# An antibody Fv against ribonuclease VapC

The target was ribonuclease VapC from Actinomycetota.

Target sequence: MAVTNWLIDKSAYTRLVASPDAQAWVERIERGLVRMSTVTRLQIGYSFRNGPQARSESGAPPLALMPLEYLTPAAEDRAVDVQLQLADRGLHRAPAIPDLLVAAVAEMAGLTVLALDTDFDLIAQVTGQAVERLRR

Starting Fv, with VH and VL each numbered sequentially: VH: EVKLQESGGGLVQPGGSLKLSCATSGFSISDYNMYWVRQTPEKRLEWVAYISASLGFIYYPDTVKGRFTISRDNAKNTLYLQMSRLKSEDTAMYYCARMEYGGGLDYWGQGTTVTVSS VL: DIVLTQSPSSLSASLGDTITITCHASQNVRDFFSWYQQKPGNIPKLLIYKASSLQTGVPSRFSGSGSGTGFTLTISSLQPEDIATYYCQQLGISSLTFGGGTKLEIK

This is the structural model for those sequences.
């Protein structure tokens, strides 16, 4: 069977410890099955309090164990296309801009989005992409 | 100047309890992943507790899980290890240590000795 | 559970020699791997982090290599002050494991 790989959103990253499935996610992260977009990495970095914290956390698990998925021109174009399709439904302002980009990166890479944010359910109505909700 | 200093060790009977403290200066304890590591009389190094800088991760190896509790007081810049139901195999030098961004423990305290014997 | 098998357990060498110490991890730990020196009577000191990065203040005659499951610490041009026990260490999210140590003596 194909092994599922995930692209973690900030909403799941920050709440990972509180999940009843936390141990399973730790094991998947240690196996390299959970990836992170550059967009999400920057969002996490925005929340650091200072330089020492930023450096200590960036080089350590779990953050350092998540391979980066970079934005590509195709992913950026797809994010714009999805926004246009949402606009056809009057919904182009509903998802946050970072979520459009994260979803496009995941779609282009064949990754399942791991999130708590309902924006990804809305985006998936357009794209049909796989979204997994972190259990609380 | 980064400094860590453990205290609270001593002689205790099996089944007893101790609370270790690690006073730190030269950095904010809330910014770093922090560890308690022990060195047995046989000179083996064993991790016994971990607390993350963020995200709320706290982990213990199975050998001490349920008996040891790590905590910190960010206002006092102090790390703690509450040990209960102590066994003879818990006899060791206990260090607190700071993890640097590359995943190594770059600063260690001088250690405090815990001896569990009847 | 990640097991580190460190070898040899003891080593005797001459001044000026180059020696190697190896460590095998039971699972892939990528490059989250460190080496420590503990001189007699002292606390452990970080030598190498991220498999091959030299900690500030450590002489360049120390080097680390490897990734995945096999790791090596190399000490070239052995000096009298290198008498110590050396430990490897892996880092995961929920665990941190040390090797059994290598006691180095200068003959």
């Amino acid at each position: 069977m194909a092994v599922t790989n995930w692209l973690i959103d900030k909403s799941a990253y920050t709440r990972l410890v509180a999940s009843p499935d936390a141990q399973a996610w730790v094991e998947r992260i240690e196996r390299g099955l959970v990836r992170m977009s550059t967009v999400t990495r920057l969002q996490i970095g925005y929340s650091f309090r200072n330089g020492p914290q930023a450096r200590s956390e960036s080089g350590a698990p779990p953050l350092a164990l998540m391979p980066l998925e970079y934005l590509t021109p195709a992913a950026e174009d797809r994010a714009v296309d999805v926004q246009l399709q949402l606009a056809d439904r009057g919904l182009h302002r509903a998802p946050a801009i970072p979520d459009l980009l994260v979803a496009a990166v995941a779609e282009m890479a064949g990754l399942t989005v791991l999130a708590l944010d309902t924006d990804f359910d809305l985006i998936a109505q357009v794209t049909g992409q796989a979204v997994e909700r972190l259990r609380r | 100047e980064v400094k860590l200093q453990e205290s609270g060790g001593g002689l205790v009977q099996p089944g007893g309890s101790l609370k270790l403290s690690c006073a730190t200066s030269g950095f904010s304890i809330s910014d770093y992943n922090m560890y308690w590591v022990r060195q047995t009389p046989e000179k083996r190094l064993e991790w016994v507790a971990y607390i993350s800088a963020s995200l709320g991760f706290i982990y213990y190896p199975d050998t001490v899980k349920g008996r040891f509790t790590i905590s910190r007081d960010n206002a006092k810049n102090t790390l703690y290890l509450q040990m209960s139901r102590l066994k003879s195999e818990d006899t060791a030098m206990y260090y607190c240590a700071r993890m640097e961004y590359g995943g190594g423990l770059d600063y260690w305290g001088q250690g405090t000795t815990v001896t569990v014997s009847s | 559970d990640i097991v580190l098998t460190q070898s040899p357990s003891s080593l005797s060498a001459s001044l000026g020699d180059t020696i190697t110490i190896t460590c095998h991890a039971s699972q892939n730990v990528r490059d989250f791997f460190s080496w420590y020196q503990q001189k007699p009577g002292n606390i452990p000191k970080l030598l190498i982090y991220k498999a091959s990065s030299l900690q500030t203040g450590v002489p360049s005659r120390f080097s680390g290599s490897g990734s995945g499951t096999g790791f090596t610490l190399t000490i070239s041009s052995l000096q009298p002050e290198d008498i110590a026990t050396y430990y490897c260490q892996q880092l995961g999210i929920s665990s941190l494991t040390f090797g059994g140590g290598t006691k180095l003596e200068i003959k």

All structures and binding outcomes described here were predicted by computation, and none was measured in an experiment.

## 1. VH Leu55Ser

Predicted affinity was lower with VH Leu55Ser than in the starting design. In CDR-H2, the leucine had rested against the target's Tyr13 and Pro62, whereas serine only grazed Val17, Glu57 and Pro62. A new hydrogen bond from VH Tyr50 to the target's Pro61 backbone accompanied the change, but probably could not repay the lost nonpolar contact. Leucine was retained.

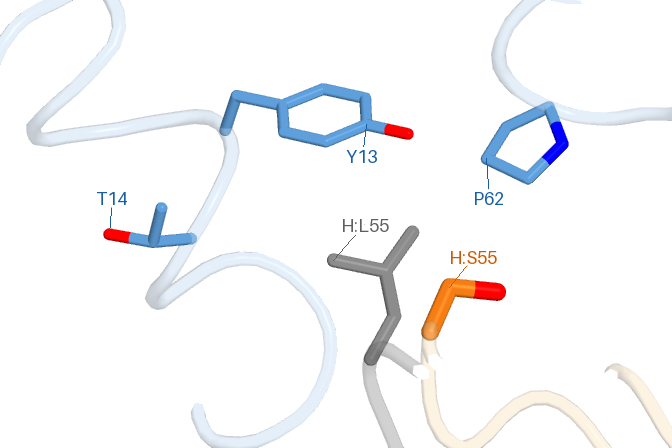
VH Leu55Ser beside target Tyr13, Thr14 and Pro62, with the old side chain in gray, the new one in orange and target residues in blue. In every panel, a dashed line is a polar contact in that particular model; the text follows the consensus of the predictions, so the two can differ.

## 2. VH Tyr50Phe

The VH Tyr50Phe mutant ranked level with the running best, still the starting design. This CDR-H2 tyrosine had only brushed the target's Pro61, and phenylalanine made no lasting contact. The hydroxyl group apparently contributed little in this setting, and the replacement was not carried forward.

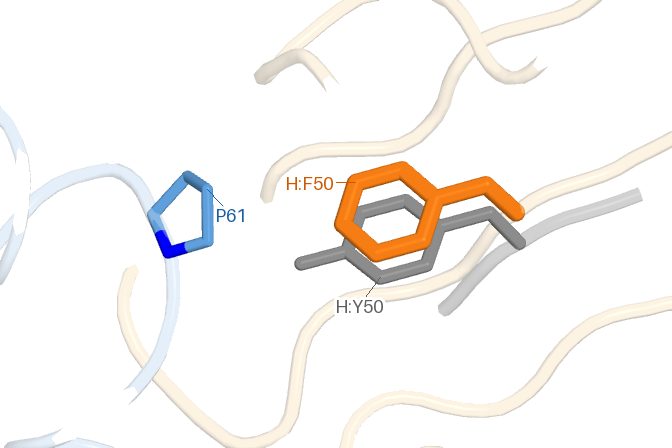
VH Tyr50Phe near target Pro61.

## 3. VL Ser94Asn

VL Ser94Asn came out far behind in the prediction. The serine, in CDR-L3, had lain at the fringe of the target's Val26 and Glu30. With asparagine, the complex could not be modelled reliably, so there were no new contacts to interpret. The larger amide may have crowded the target helix, though this remained conjecture. Serine stayed.

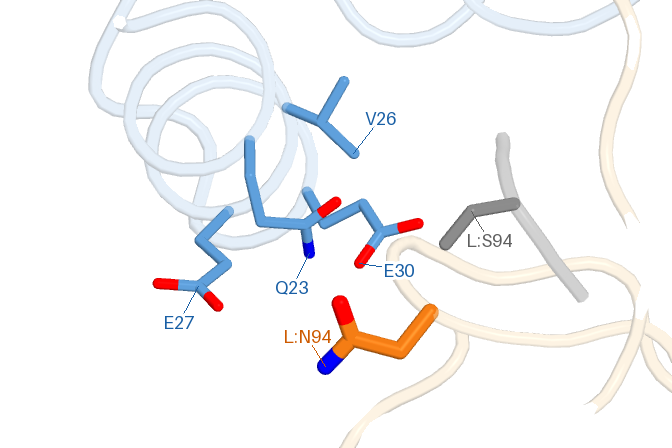
VL Ser94Asn, superimposed on the earlier design's pose, with target Gln23, Val26, Glu27 and Glu30.

## 4. VL Ser94Thr

VL Ser94Thr was predicted to weaken binding. Threonine engaged the target more closely than serine had, meeting Val26 and hydrogen bonding to Glu30. Across the interface, however, VH Asp31 and VH Tyr32 both lost their hold on the target's Ser56. Taken with the asparagine mutant, this suggested that extra bulk at VL 94 disturbed the seating of the Fv. The replacement was dropped.

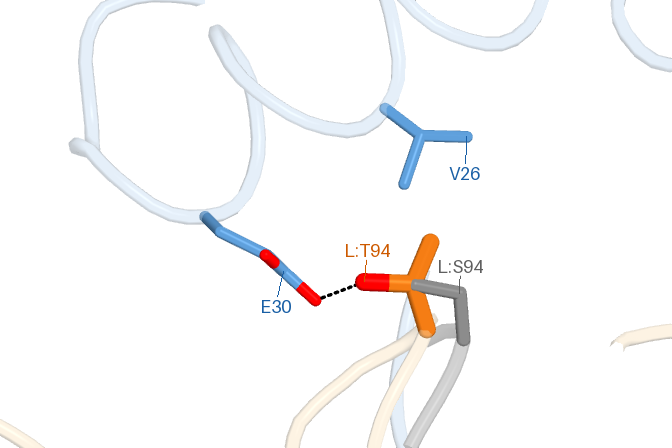
VL Ser94Thr with target Val26 and Glu30.

## 5. VH Ala53His

With VH Ala53His, the design ranked lower than the running best. The CDR-H2 alanine had sat against the target's Glu57. Histidine kept that contact, reached Gln53 and hydrogen bonded to Ser56, while VH Tyr101 exchanged the target's Ser56 for Gly59. These contacts did not explain the decline, although partly burying a polar ring can carry a desolvation cost. Alanine was kept.

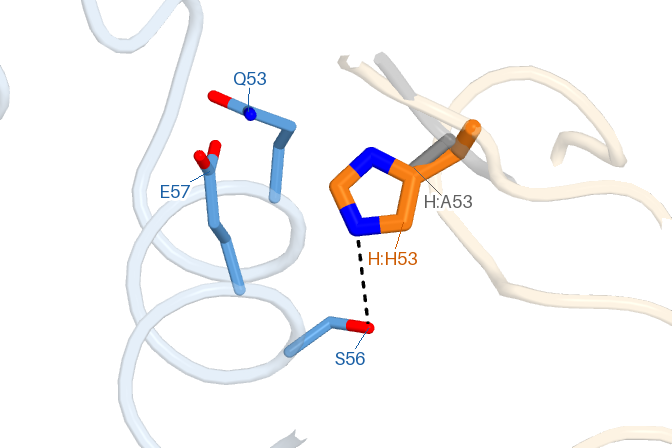
VH Ala53His with target Gln53, Ser56 and Glu57.

## 6. VL Phe32Leu

VL Phe32Leu was predicted to strengthen binding. In CDR-L1, phenylalanine had covered the target's Ala64 and Leu65, and leucine extended this contact to Pro61. VH Tyr101 moved from the target's Arg55 and Ser56 to Gly59, and VH Gly102 formed a main-chain hydrogen bond with that glycine. VL Arg30 also gained a bond to the target's Ile29 backbone.

The smaller, more flexible side chain plausibly fitted this nonpolar patch better and let the neighboring loops settle. This mutant became the running best.

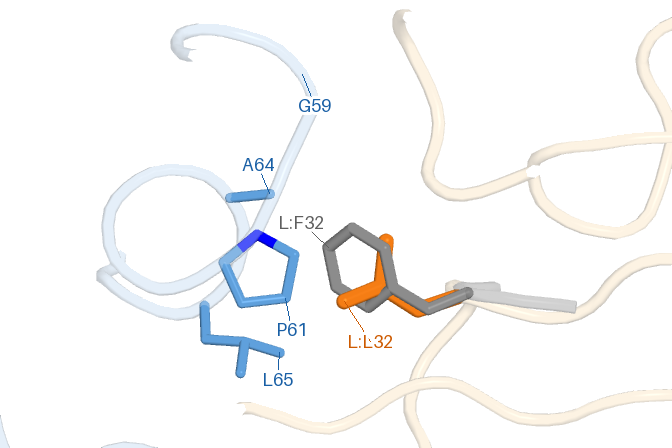
VL Phe32Leu with target Gly59, Pro61, Ala64 and Leu65.

## 7. VL Gly92Asn

The VL Gly92Asn mutant came out ahead of the running best in the prediction. Glycine at this CDR-L3 position had made only glancing contact with the target's Glu30, Pro61 and Leu65. Asparagine lay directly against Glu30, although no hydrogen bond was evident. A polar amide probably added contact surface while remaining compatible with the carboxylate. It was carried forward alongside VL Leu32.

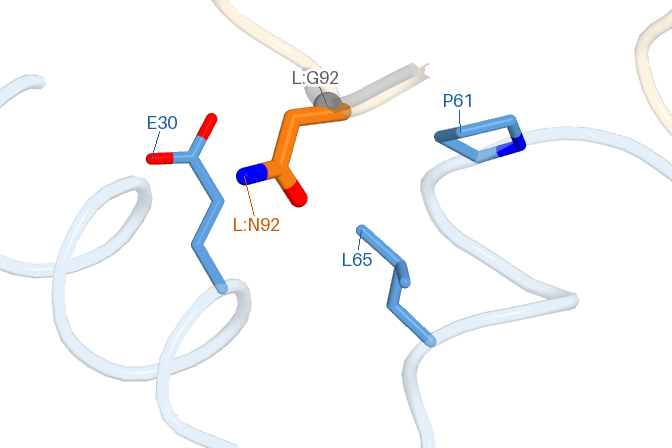
VL Gly92Asn with target Glu30, Pro61 and Leu65.

## 8. VH Ser54Pro

For VH Ser54Pro, predicted affinity was lower. The CDR-H2 serine had hydrogen bonded to the target's Glu57, which proline could touch but offer no donor. VH Ala53 also lost contact with Glu57, and VH Asp31 lost its backbone bond to the target's Ser56. Both the missing donor and proline's constraint on the loop may have contributed. Serine was retained.

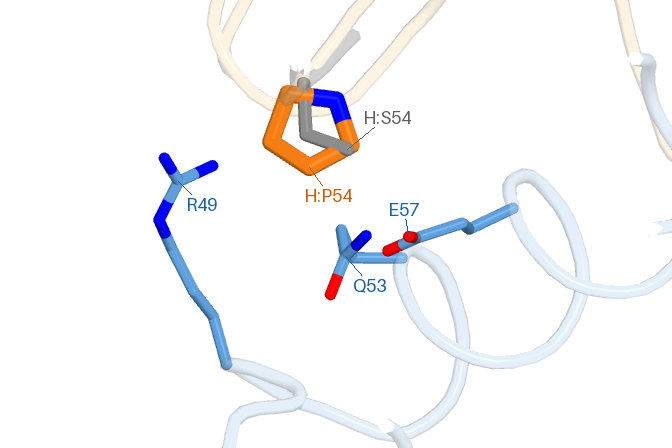
VH Ser54Pro with target Arg49, Gln53 and Glu57.

## 9. VL Gln55Ala

VL Gln55Ala left predicted affinity essentially unchanged. Neither side chain at this CDR-L2 position made sustained contact with the target. The bond from VL Arg30 to the target's Ile29 backbone disappeared without apparent cost, and the running best kept glutamine.

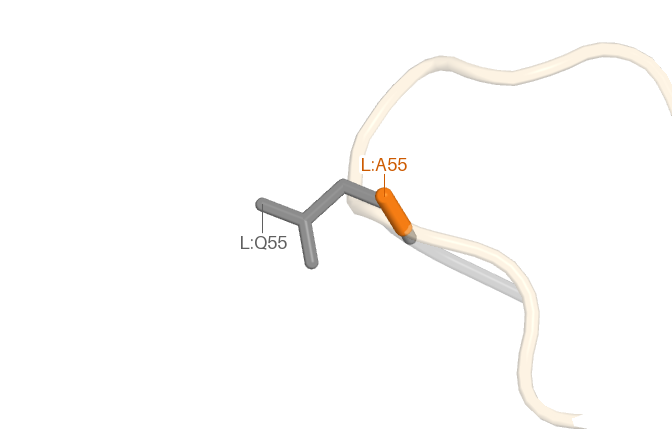
VL Gln55Ala, with no target residue close enough to be drawn.

## 10. VH Tyr101Phe

The prediction placed VH Tyr101Phe on a par with the running best. The CDR-H3 tyrosine had lain over the target's Gly59, and phenylalanine covered both Ser58 and Gly59. The shared aromatic ring seemed sufficient, with little role for the hydroxyl. The replacement was not adopted.

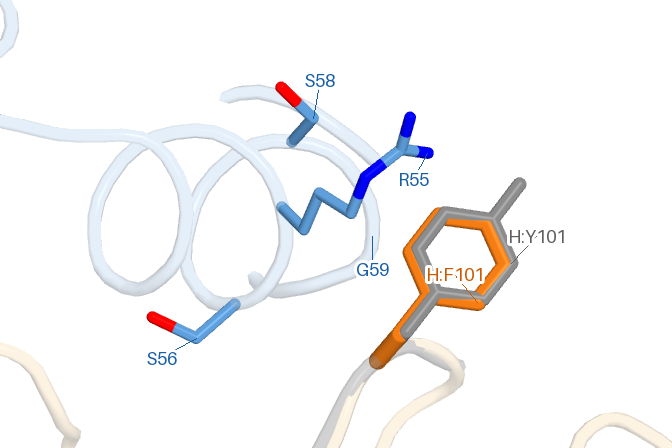
VH Tyr101Phe with target Arg55, Ser56, Ser58 and Gly59.

## 11. VL Asn92Leu

VL Asn92Leu was predicted to weaken binding greatly. Leucine gave up the asparagine's contact with the target's Glu30 and merely skimmed Ala64 and Leu65. The disturbance spread to VH, where Asp31 and Gly102 lost their backbone bonds to the target's Ser56 and Gly59, and Leu55 left the target's Pro62. VH Tyr50 did gain a bond to the target's Pro61 backbone.

Since asparagine had improved on glycine and leucine is of similar size, the position seemed to call for polarity beside Glu30 rather than bulk alone. Asparagine stayed.

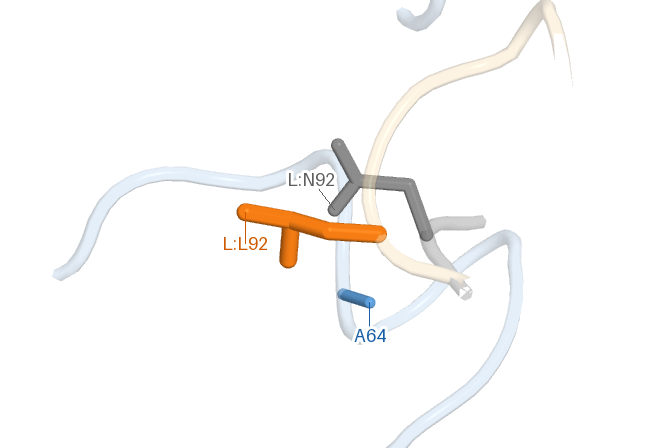
VL Asn92Leu near target Ala64, with the earlier binder superimposed on the new pose.

## 12. VL Leu91Val

Predicted affinity was higher with VL Leu91Val. Both side chains at this CDR-L3 position met the target's Pro61, so the informative changes lay elsewhere. VH Asn33 gained a hydrogen bond to the Pro61 backbone, VH Met99 reached the target's Ala60, and VH Glu100 reached its Ser56, while VL Ile93 released Pro61. The shorter valine may have allowed this target loop to sit closer to VH. The mutant became the running best.

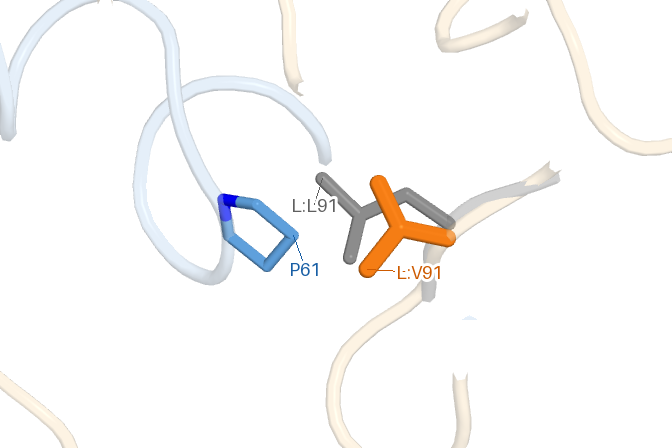
VL Leu91Val against target Pro61.

## 13. VH Asp31Ser

VH Asp31Ser made no appreciable difference to predicted binding. Serine preserved the CDR-H1 aspartate's hydrogen bond to the target's Asn50, its contact with Gln53 and its backbone bond to Ser56. The salt bridge to the target's Arg49 was lost, as was a main-chain bond between VH Gly103 and the target's Gly59. Ion pairs often yield little net energy because water competes for both charges, and that may have applied here. Aspartate remained.

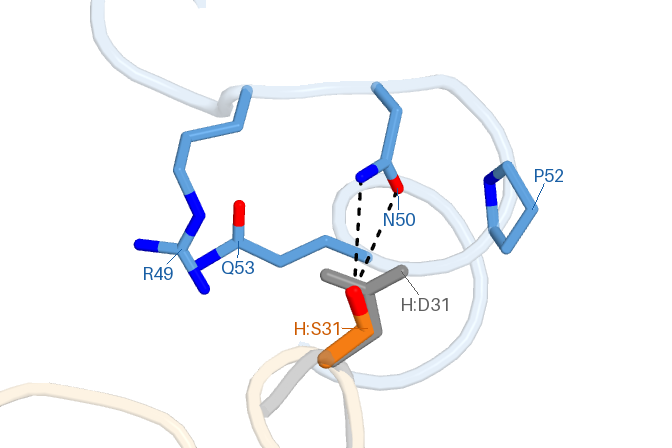
VH Asp31Ser with target Arg49, Asn50, Pro52 and Gln53.

## 14. VL Ile93Thr

The VL Ile93Thr mutant ranked far lower than the running best. This CDR-L3 isoleucine had nestled among the target's Val26, Ile29, Glu30, Pro62 and Leu65, with a backbone hydrogen bond to Glu30. Threonine yielded no dependable model of the complex. Putting a smaller, hydroxyl-bearing side chain in this largely hydrophobic site probably removed a central anchor. Isoleucine was kept.

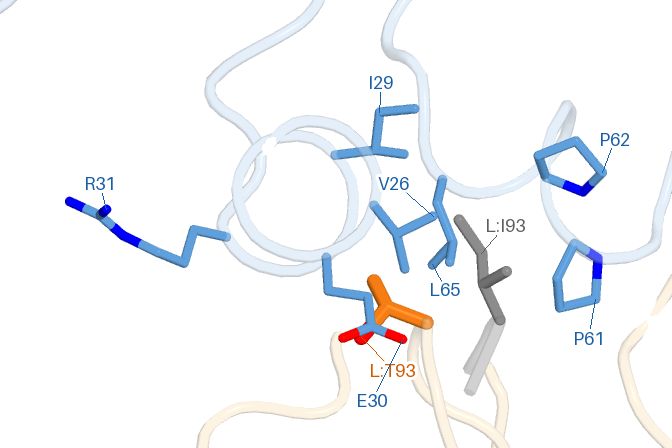
VL Ile93Thr, superimposed on the earlier design's pose, with target Val26, Ile29, Glu30, Arg31, Pro61, Pro62 and Leu65.

## 15. VH Glu100Met

With VH Glu100Met, the prediction scarcely moved. The CDR-H3 glutamate had leaned against the target's Ser56, whereas methionine only brushed Gly59, and VH Gly103 lost its main-chain bond to that target glycine. Neither this bond nor the glutamate's charge appeared essential. The running best was unchanged.

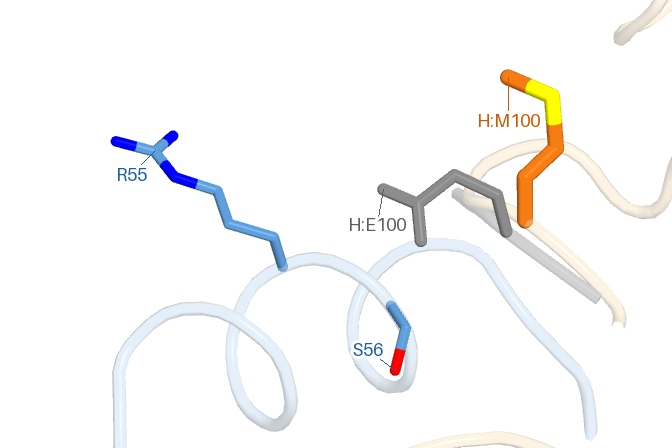
VH Glu100Met with target Arg55 and Ser56.

## 16. VH Phe57Leu

VH Phe57Leu ranked about even with the running best. The CDR-H2 phenylalanine had spanned the target's Val17, Val26 and Pro62, and leucine reached all of these except Val26. An aliphatic side chain apparently served this nonpolar surface about as well as an aromatic one. Phenylalanine was retained.

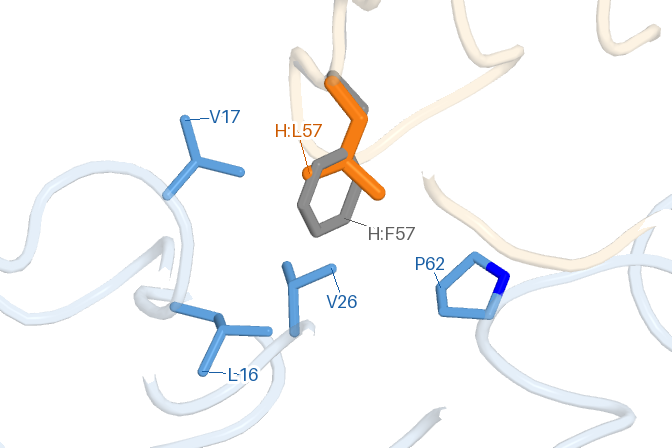
VH Phe57Leu with target Leu16, Val17, Val26 and Pro62.

## The final design

The best design overall was mutant 12, which combined VL Phe32Leu, Gly92Asn and Leu91Val with an unchanged VH. Its predicted affinity was far higher than that of the starting design, and its interface was modelled with confidence.

Final sequence: VH: EVKLQESGGGLVQPGGSLKLSCATSGFSISDYNMYWVRQTPEKRLEWVAYISASLGFIYYPDTVKGRFTISRDNAKNTLYLQMSRLKSEDTAMYYCARMEYGGGLDYWGQGTTVTVSS VL: DIVLTQSPSSLSASLGDTITITCHASQNVRDLFSWYQQKPGNIPKLLIYKASSLQTGVPSRFSGSGSGTGFTLTISSLQPEDIATYYCQQVNISSLTFGGGTKLEIK

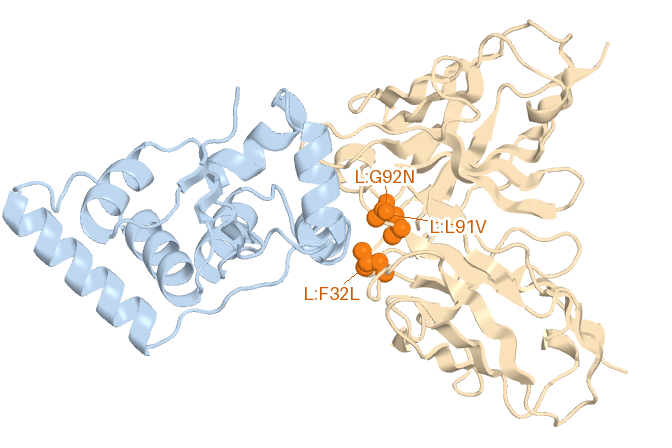
The final complex, with the target in pale blue, the binder in pale orange and side chains that differ from the start as orange spheres.

## What the predictions favored against VapC

The predictions favored hydrophobic side chains on the target's nonpolar helical surfaces. VL Ile93 occupied the site formed by the target's Val26, Ile29, Pro62 and Leu65, while VH Leu55 covered its Tyr13, Thr14 and Pro62. Next door, VH 57 accepted either phenylalanine or leucine. Around the target's Pro61, more compact nonpolar residues were preferred: leucine at VL 32 and valine at VL 91.

Beside the target's glutamates, small or polar residues fared best: VL Asn92 and Ser94 at Glu30, and VH Ala53 and the hydrogen-bonding Ser54 at Glu57. CDR-H1 and CDR-H3 met the target from Arg49 to Pro61, partly through backbone bonds. There, the charges at VH 31 and 100 and the hydroxyl at VH 101 were each dispensable.

The predictions argued against small polar residues at VL 93 or VH 55, leucine at VL 92, proline at VH 54, and larger side chains at VL 94 or VH 53. Added local contacts did not by themselves make a better design, and the clearest gains in fit came when a trimmed VL side chain was accompanied by new VH contacts with the target.